# Editing a helical minibinder against CheW

The target is the chemotaxis protein CheW from Gammaproteobacteria.

Target sequence: MSQINSTGARQVLSFQLGGETYAVDILRVVEIRGYSPVTRIPETPHHMLGVLNLRGNIVPTIDMRRRIGIEAVEPSALTVVVVLSVESNRGRRDFGLVVDGVSDVLDIPGENIRPAPDVVNTHGEELVNGLAQVNDRMVLLLDIDRMLGGETVEVAAAA

Starting binder: SRERRRRILRRFIEAQREYKKAKKFLEEIISELRASGGSEELIRKYEELKTEAKKEYLKFIIRLLREQ

The predicted pose of the binder on its target:
């Protein structure tokens, strides 16, 4: 759940996946880095690309196209990893999300955020918890806790 | 454009260092305010400054990524 600041706006990082614009609360963004190939861990979910070592912390890396059910593509010069802090009932954990590219940091007034219709939430997962129109483009606000909070990572066992 | 990529990488590193310094400074102020019983309003104001610094840093990183 993203925080609305004292002026009633959500501050989000927007990024691209498959021609659509998604966004997450900037308070959840730990780091953005250019994509570098990661070591694949055998016998992991299809969307799990591997892990990154972020200053001693092992961070699982997710192919976001595969995670949300769109066709995977080869990385490009625009491909980035957005490292996010995700909350679950088991605590906080960092995940690296591989996305097509980052777009902008936006201030979205809370009154401009509308509920996501069911057609936008693919396959009943409710991964999008809000919509906003910004400069003629629809921005899909992700619920990263719902999307990633249940991911189980066995990186120590696989090493 | 290999020289351009090296210049951009150097700017990434410099920006990250400057942001981390600003973040640490603001966190130290917040920590001192909490330890001394400082007002919650003042603490919130410094938390907002931390967020603004992060926003500016992320905007700068995005611009650098587009220059590749």
């Amino acid at each position: 759940m993203s925080q609305i600041n004292s002026t009633g706006a959500r501050q989000v990082l927007s990024f691209q996946l498959g021609g659509e614009t998604y966004a997450v609360d900037i308070l959840r963004v730990v780091e953005i880095r250019g994509y570098s190939p990661v070591t694949r861990i055998p016998e992991t979910p299809h969307h799990m690309l591997g892990v990154l070592n972020l200053r001693g912390n092992i961070v699982p890396t997710i192919d976001m196209r595969r995670r949300i059910g769109i066709e995977a593509v080869e990385p490009s010069a625009l491909t980035v990893v957005v490292v996010l802090s995700v909350e679950s009932n088991r605590g906080r954990r960092d995940f690296g999300l591989v996305v097509d590219g980052v777009s902008d940091v936006l201030d979205i007034p809370g009154e401009n955020i509308r509920p996501a219709p069911d057609v936008v939430n693919t396959h009943g997962e409710e991964l999008v918890n809000g919509l906003a129109q910004v400069n003629d483009r629809m921005v899909l606000l992700l619920d990263i806790d719902r999307m990633l909070g249940g991911e189980t990572v066995e990186v120590a066992a696989a090493a | 454009s290999r020289e351009r990529r090296r210049r951009i990488l150097r700017r990434f590193i410099e920006a990250q260092r400057e942001y981390k310094k600003a973040k640490k400074f603001l966190e130290e102020i917040i920590s001192e305010l909490r330890a001394s019983g400082g007002s919650e309003e003042l603490i919130r104001k410094y938390e907002e400054l931390k967020t603004e610094a992060k926003k500016e840093y992320l905007k700068f990183i995005i611009r650098l990524l587009r220059e590749q």

Every structure and binding outcome here is a computer prediction, not a measurement.

## Design 1

How would you categorise K20R, E48D, L58H and R66Y together: affinity-enhancing, affinity-reducing or affinity-neutral?

Prediction: Affinity-reducing. The reference, meaning the best design so far, is the starting binder. K20R lies in its first helix and the other edits in its second. Neither version settles into a reliable position on CheW, so no contacts explain the loss.

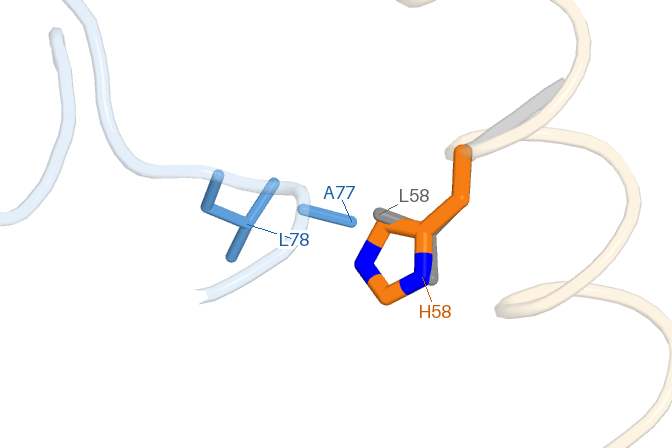
L58H near target Ala77 and Leu78, with the old binder laid onto the new pose; in close-ups, old side chains are gray, new ones orange and target residues blue. The close-ups each come from a single predicted structure, whose polar contacts are dashed; the discussion ignores those that don't recur across predictions.

## Design 2

Is the variant with E52L and L65A expected to be a stronger binder?

Prediction: No, a weaker one. The second helix trades an acid for a hydrophobic side chain at position 52 and loses most of a leucine at 65. Placement remains uncertain, and neither edit can be singled out.

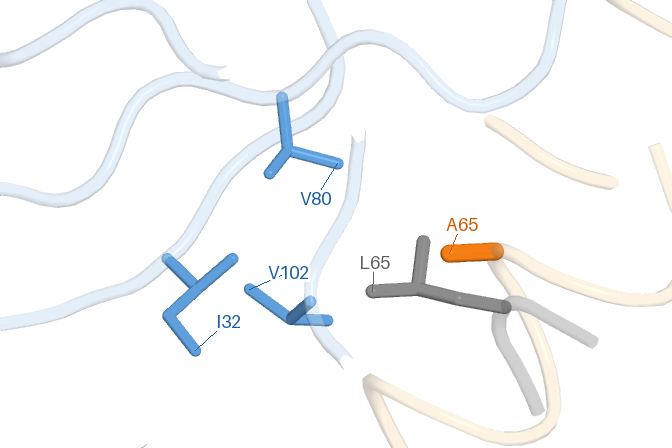
L65A with target Ile32, Val80 and Val102.

## Design 3

Do E48K and I62T do anything to modelled binding at all?

Prediction: Yes, they weaken it. Both lie in the second helix, where one reverses a charge and the other makes a hydrophobic side chain smaller and more polar. There are no dependable contacts to compare.

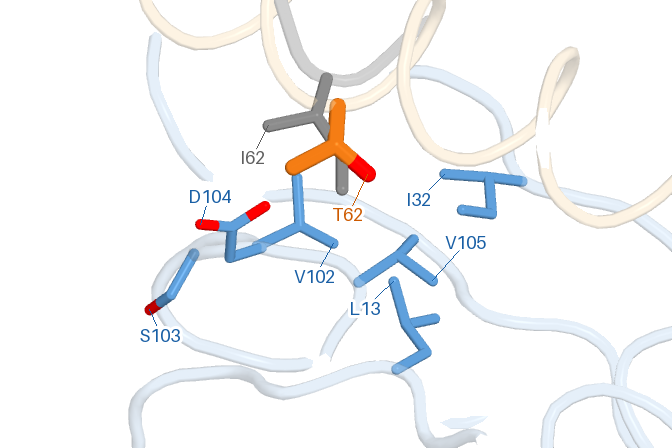
I62T with target Leu13, Ile32 and Val102 through Val105.

## Design 4

What is the computed effect of K20Q and Q68M on binding?

Prediction: Neutral. This variant does adopt a discernible pose. Binder Gln20, in the first helix, grazes target Val30, Glu31 and Arg55, while the terminal Met68 brushes target Ala77. Contacts this light may simply contribute too little. Neither edit is carried forward.

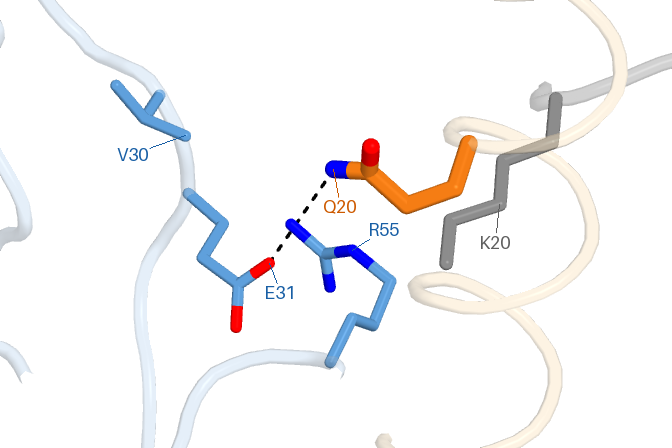
K20Q with target Val30, Glu31 and Arg55.

## Design 5

Should the variant with T51I, E52Y, I62S and R66K be considered a downgrade from the reference?

Prediction: Yes, a downgrade. The second helix gains hydrophobic bulk at 51 and 52, loses it at 62 and keeps a positive charge at 66. With no trustworthy pose, the cause stays open.

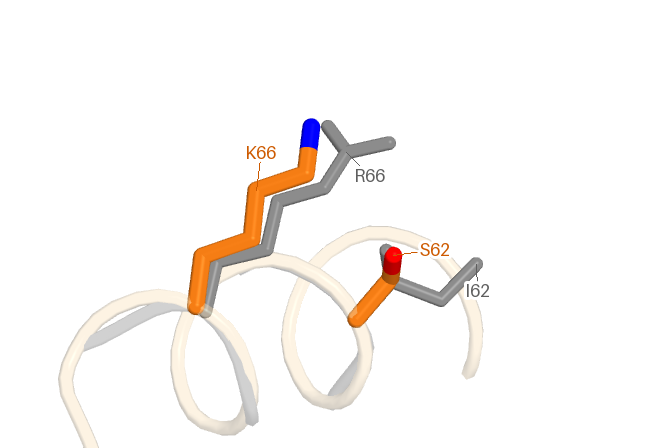
I62S and R66K, with the old binder laid onto the new pose and no target residue close enough to draw.

## Design 6

Are T51W, K54F, K59I and I62Y, taken together, affinity-enhancing, affinity-reducing or affinity-neutral?

Prediction: Affinity-reducing. Three aromatic side chains enter the second helix and two lysines leave it. Hydrophobic surface generally helps only where it meets a complementary patch, and no convincing fit emerges here.

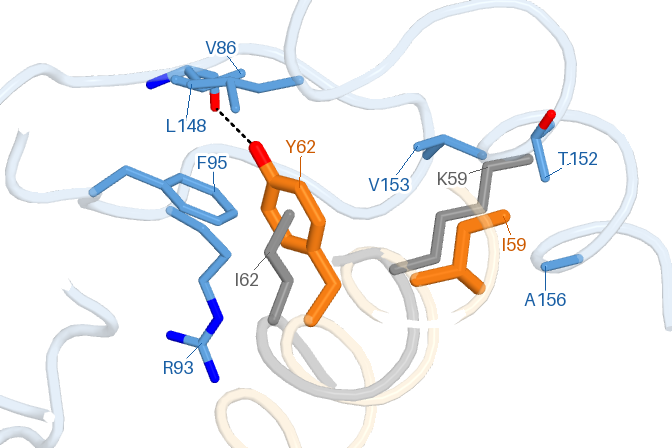
I62Y and K59I near target Val86, Arg93, Phe95 and Leu148, with the old binder laid onto the new pose.

## Design 7

Do R4L and K54R make for a stronger binder in the model?

Prediction: No, a weaker one. The first helix loses a positive charge near its start, while the second keeps its charge at 54 on a larger group. The pose is unresolved, so either edit could be responsible.

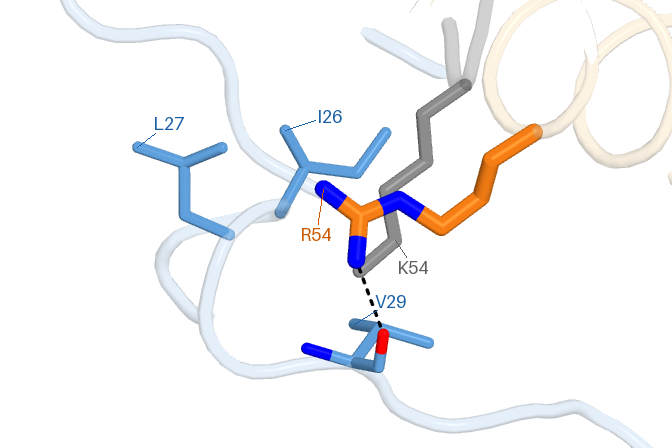
K54R with target Ile26, Leu27 and Val29.

## Design 8

Does predicted binding respond at all to K55N and L58M?

Prediction: Yes, it weakens. These positions sit about one turn apart on the second helix. Asparagine is shorter than lysine and uncharged, and methionine is more flexible than leucine, but neither finds a reliable partner on CheW.

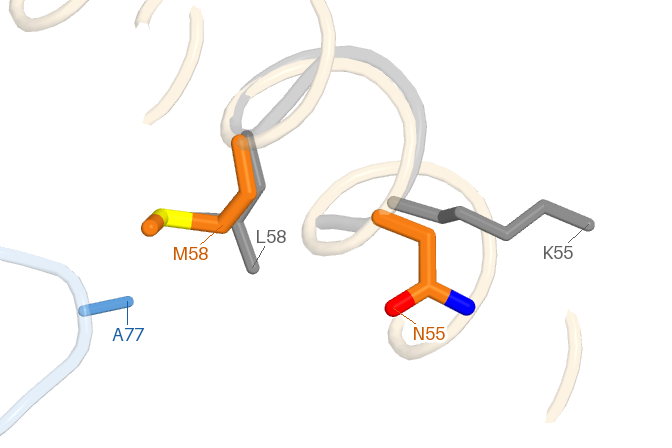
L58M and K55N near target Ala77, with the old binder laid onto the new pose.

## Design 9

What verdict describes the computed effect of E48Q, K55Q, L58I and K59R on binding?

Prediction: Negative. These second-helix edits remove two charges, move a side-chain branch closer to the backbone and exchange one basic residue for another. Even such modest changes fare worse, for reasons the uncertain pose cannot reveal.

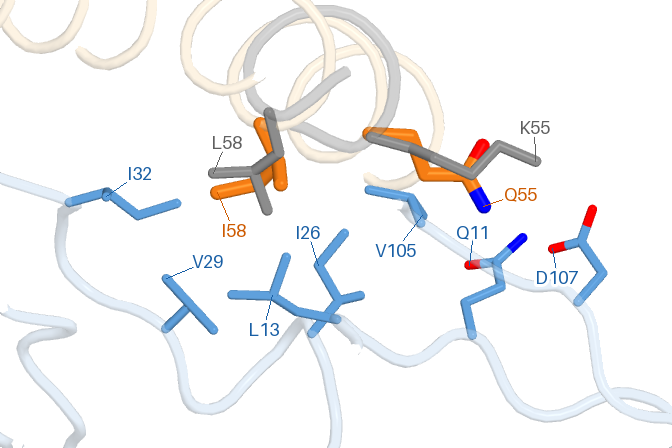
L58I and K55Q with target Gln11, Leu13, Ile26, Val29, Ile32, Val105 and Asp107.

## Design 10

Would you count the variant with E48M, K54M, K59Q and R66Q as a downgrade?

Prediction: Yes, a downgrade. Four charged residues of the second helix become neutral, giving up the ability to form salt bridges. Whether that matters is unclear, since neither version docks convincingly.

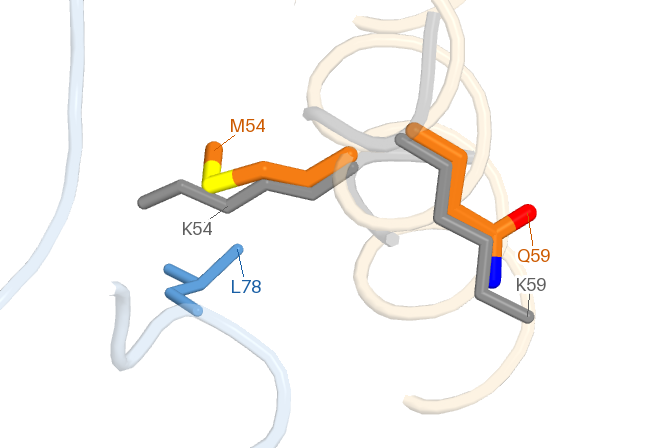
K54M and K59Q near target Leu78, with the old binder laid onto the new pose.

## Design 11

Where do K20M and K59W belong: affinity-enhancing, affinity-reducing or affinity-neutral?

Prediction: Affinity-reducing. Each helix exchanges a lysine for a hydrophobic residue. The binder still lacks a well-defined position, so contacts offer no explanation.

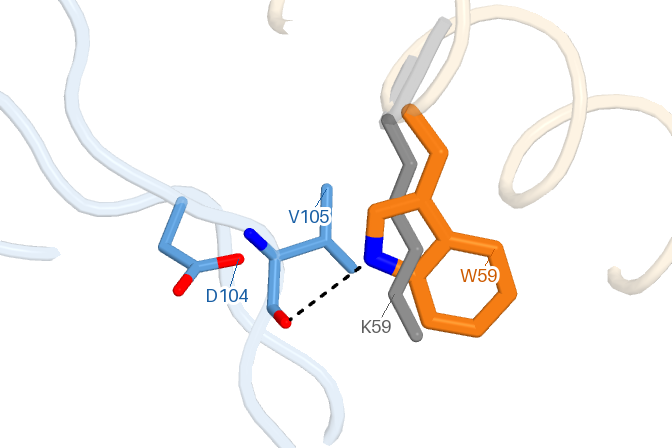
K59W with target Asp104 and Val105.

## Design 12

Is the variant with K55E, K59Y, I62F and R66L predicted to bind more strongly?

Prediction: No, more weakly. The second helix loses three positive charges and gains an acid and two aromatic rings. No credible interface appears, and the starting binder remains the reference.

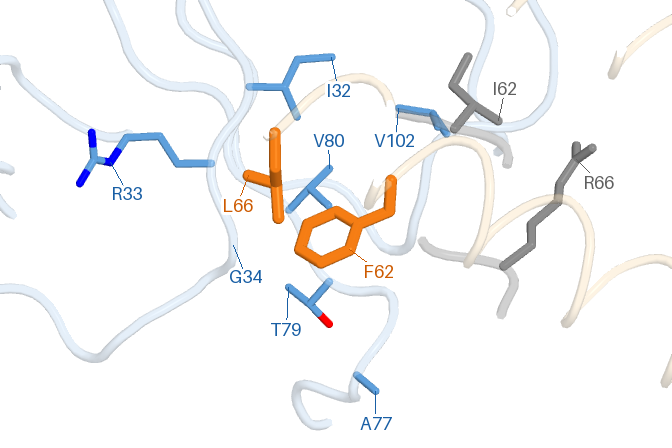
I62F and R66L with target Ile32, Arg33, Gly34, Ala77, Thr79, Val80 and Val102.

## Design 13

Do K20Q, K55R, I61A and R66Q do anything to computed binding?

Prediction: Yes, they strengthen it. Where the reference has no dependable pose, the second helix now lies against target strands. Binder Arg55 hydrogen-bonds to target Gln11, rests against Val105 and forms a salt bridge with Asp107. Arginine suits such a site, offering a long stem for packing and a charged tip for polar partners.

Binder Ala61 sits against target Ile32, and its small size may let the helix approach closely. Binder Gln20 and Gln66 only skim target Arg55 and Ser103, respectively. The contacts make K55R and I61A plausible contributors, but no variant isolates either. All four edits enter the new reference.

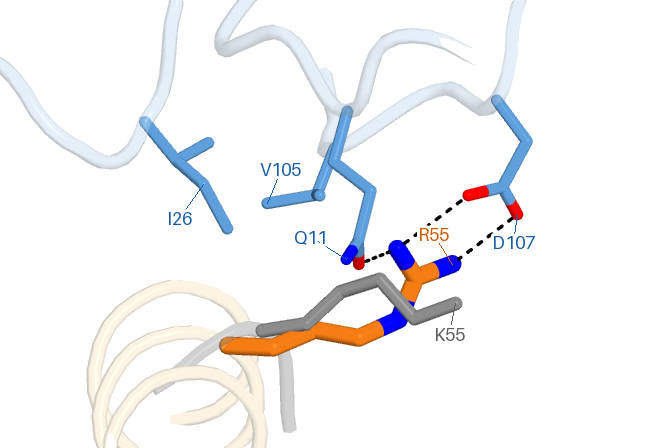
K55R with target Gln11, Ile26, Val105 and Asp107.

## Design 14

How do F12N and I13E affect modelled binding?

Prediction: Positive, and by a large margin. In the first helix, Phe12 lies against target Arg33. Its replacement, Asn12, instead hydrogen-bonds to the backbone of target Ile32. A small amide is well suited to satisfying exposed backbone groups on a strand. Position 13 makes no lasting contact as either isoleucine or glutamate.

Other contacts appear too: binder Arg5 hydrogen-bonds to the backbone of target Tyr35, binder Leu65 meets target Arg33, and binder Gln66 hydrogen-bonds to the backbone of target Val102. This suggests that the whole binder seats better, though the credit belongs to the pair of edits. Both are carried forward.

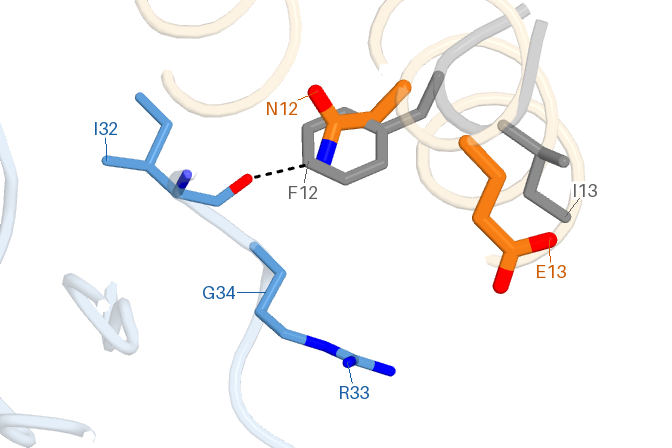
F12N and I13E with target Ile32, Arg33 and Gly34.

## Design 15

Is the variant with N12Y, K54L, I62Y and Q68I a downgrade from the reference?

Prediction: Yes, a large downgrade. The binder loses its defined pose, and every edited position has a job in the reference. Binder Asn12 bonds to the backbone of target Ile32. Binder Lys54 lies against target Ile26 and hydrogen-bonds to the backbone of Ile26, Leu27 and Val29. Binder Ile62 nestles against target Leu13, Val102, Ser103 and Asp104, and the terminal Gln68 rests on target Ala77.

Leucine's side chain cannot donate the hydrogen bonds that lysine supplies, and tyrosine may be too bulky at 12 or 62. These are inferences, since all four edits arrive together. The reference stands.

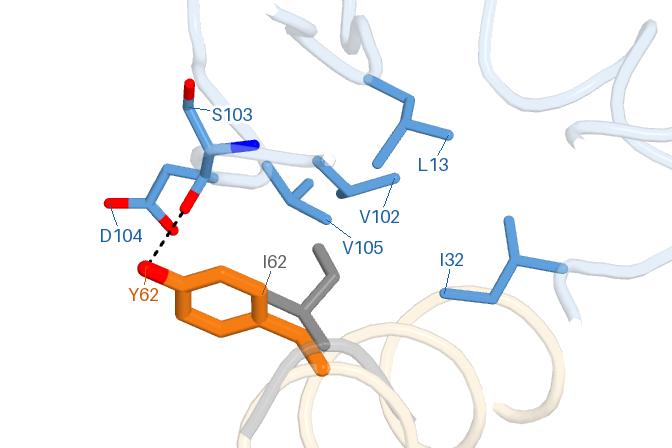
I62Y with target Leu13, Ile32 and Val102 through Val105.

## Design 16

How would you classify L9A with Q16F: affinity-enhancing, affinity-reducing or affinity-neutral?

Prediction: Affinity-enhancing. Both edits lie in the first helix. Binder Leu9 only grazes target Gly34, so little contact is lost when Ala9 falls out of reach. Binder Gln16 lies against target Glu31 and hydrogen-bonds to it. Phe16 gives up that bond but covers both Glu31 and target Arg55. Charged residues have nonpolar stems, and these may provide a good seat for a flat ring.

Binder Glu13 now forms a salt bridge with target Arg55, although it also comes close to the like charge of target Glu31. Binder Leu58 gains contact with target Val105. The gains apparently outweigh the costs, and both edits join the reference, with neither tested alone.

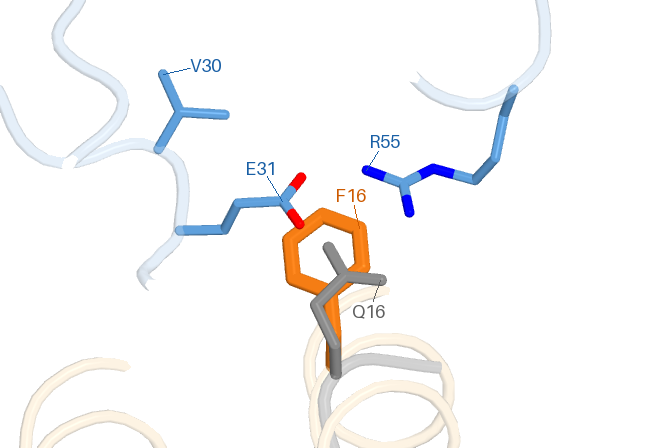
Q16F with target Val30, Glu31 and Arg55.

## Design 17

Are N12D, E13K, F16T and K59R expected to give a stronger binder?

Prediction: No, a weaker one. Binder Asp12 loses the hydrogen bond that Asn12 makes to the backbone of target Ile32, and merely brushes Ile32, Arg33 and Gly34. Aspartate lacks asparagine's side-chain donor, which may be why. Binder Lys13 escapes the repulsion from target Glu31 but forfeits the salt bridge to target Arg55. The smaller Thr16 still meets target Glu31 but no longer covers Arg55.

On the second helix, Arg59 keeps the contact with target Val105 and exchanges the salt bridge to Asp104 for a hydrogen bond to the Val105 backbone. Binder Gln68 loses its backbone bond to target Ala77. New packing by binder Gln20 on target Arg55, and by binder Arg55 on target Gln11 and Ile26, seems not to compensate. None of the edits is kept.

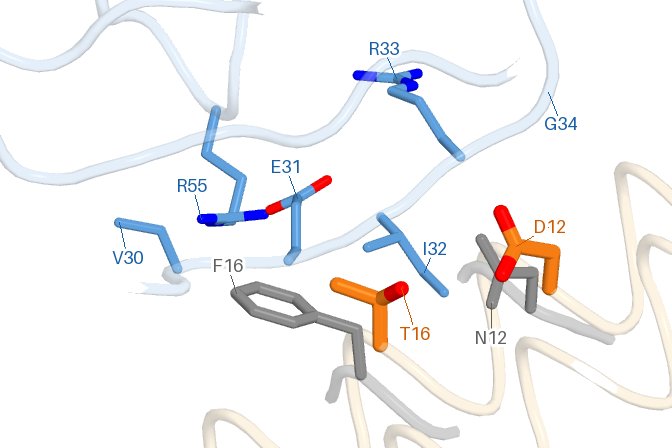
F16T and N12D with target Val30 through Gly34 and Arg55.

## Design 18

Do K24R and K54R do anything to predicted binding at all?

Prediction: Not really, they are neutral. Position 24, in the first helix, has no steady partner with either side chain. Binder Arg54 preserves lysine's hydrogen bonds to the backbone of target Ile26 and Val29, along with its packing on Ile26. At target Leu27, packing replaces a backbone bond, and binder Leu58 loses touch with target Val105. Arginine appears able to do much of lysine's job here, without a net gain. The reference is unchanged.

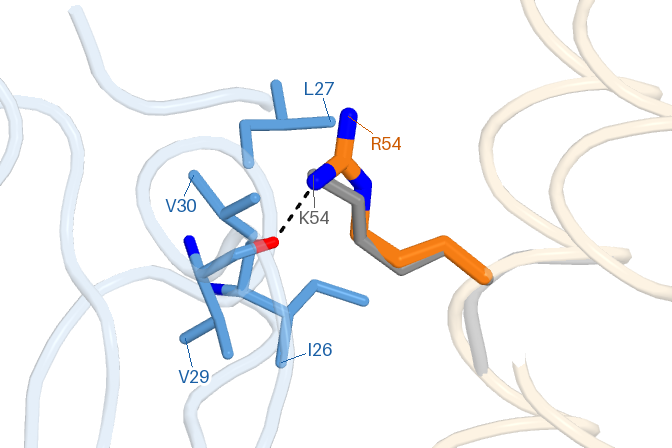
K54R with target Ile26, Leu27, Val29 and Val30.

## What CheW wants from a binder

Design 16 is the best overall, with a confidently modelled interface and predicted binding far better than the start. It carries L9A, F12N, I13E, Q16F, K20Q, K55R, I61A and R66Q.

Final binder: SRERRRRIARRNEEAFREYQKAKKFLEEIISELRASGGSEELIRKYEELKTEAKREYLKFAIRLLQEQ

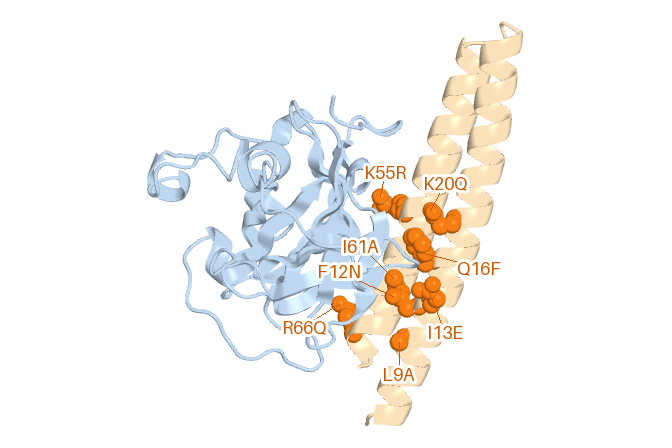
The whole final complex, with the target pale blue, the binder pale orange and side chains that differ from the start as orange spheres.

The predictions favor a second helix that presents a closely fitting hydrophobic face. Binder Leu58 covers target Ile26, Val29, Ile32 and Val105, while binder Ile62 reaches target Leu13 and Val102. Binder Ala61 and Leu65 converge on target Ile32, and binder Thr51 rests on target Leu27.

Around that face, they favor polar side chains with specific partners: a long, basic donor at 54 for the target backbone at Ile26, Leu27 and Val29, arginine at 55 for target Gln11 and Asp107, and lysine at 59 for target Asp104. Binder Tyr57, Gln66 and Gln68 add hydrogen bonds to the target backbone at Ile32, at Val102 and Ser103, and at Ala77, respectively.

On the first helix, the favored set is a small amide at 12 for the backbone of target Ile32, an acid at 13 for target Arg55, and an aromatic ring at 16 over target Glu31 and Arg55.

Because edits come in groups, the cautions are tentative. The predictions argue against removing the hydrogen-bond donors at 12 and 54, reversing the charge at 13, shrinking the ring at 16, or placing an aromatic or small polar residue at 62. They favor hydrophobic groups where they fit, and hydrogen-bond partners where CheW exposes its backbone.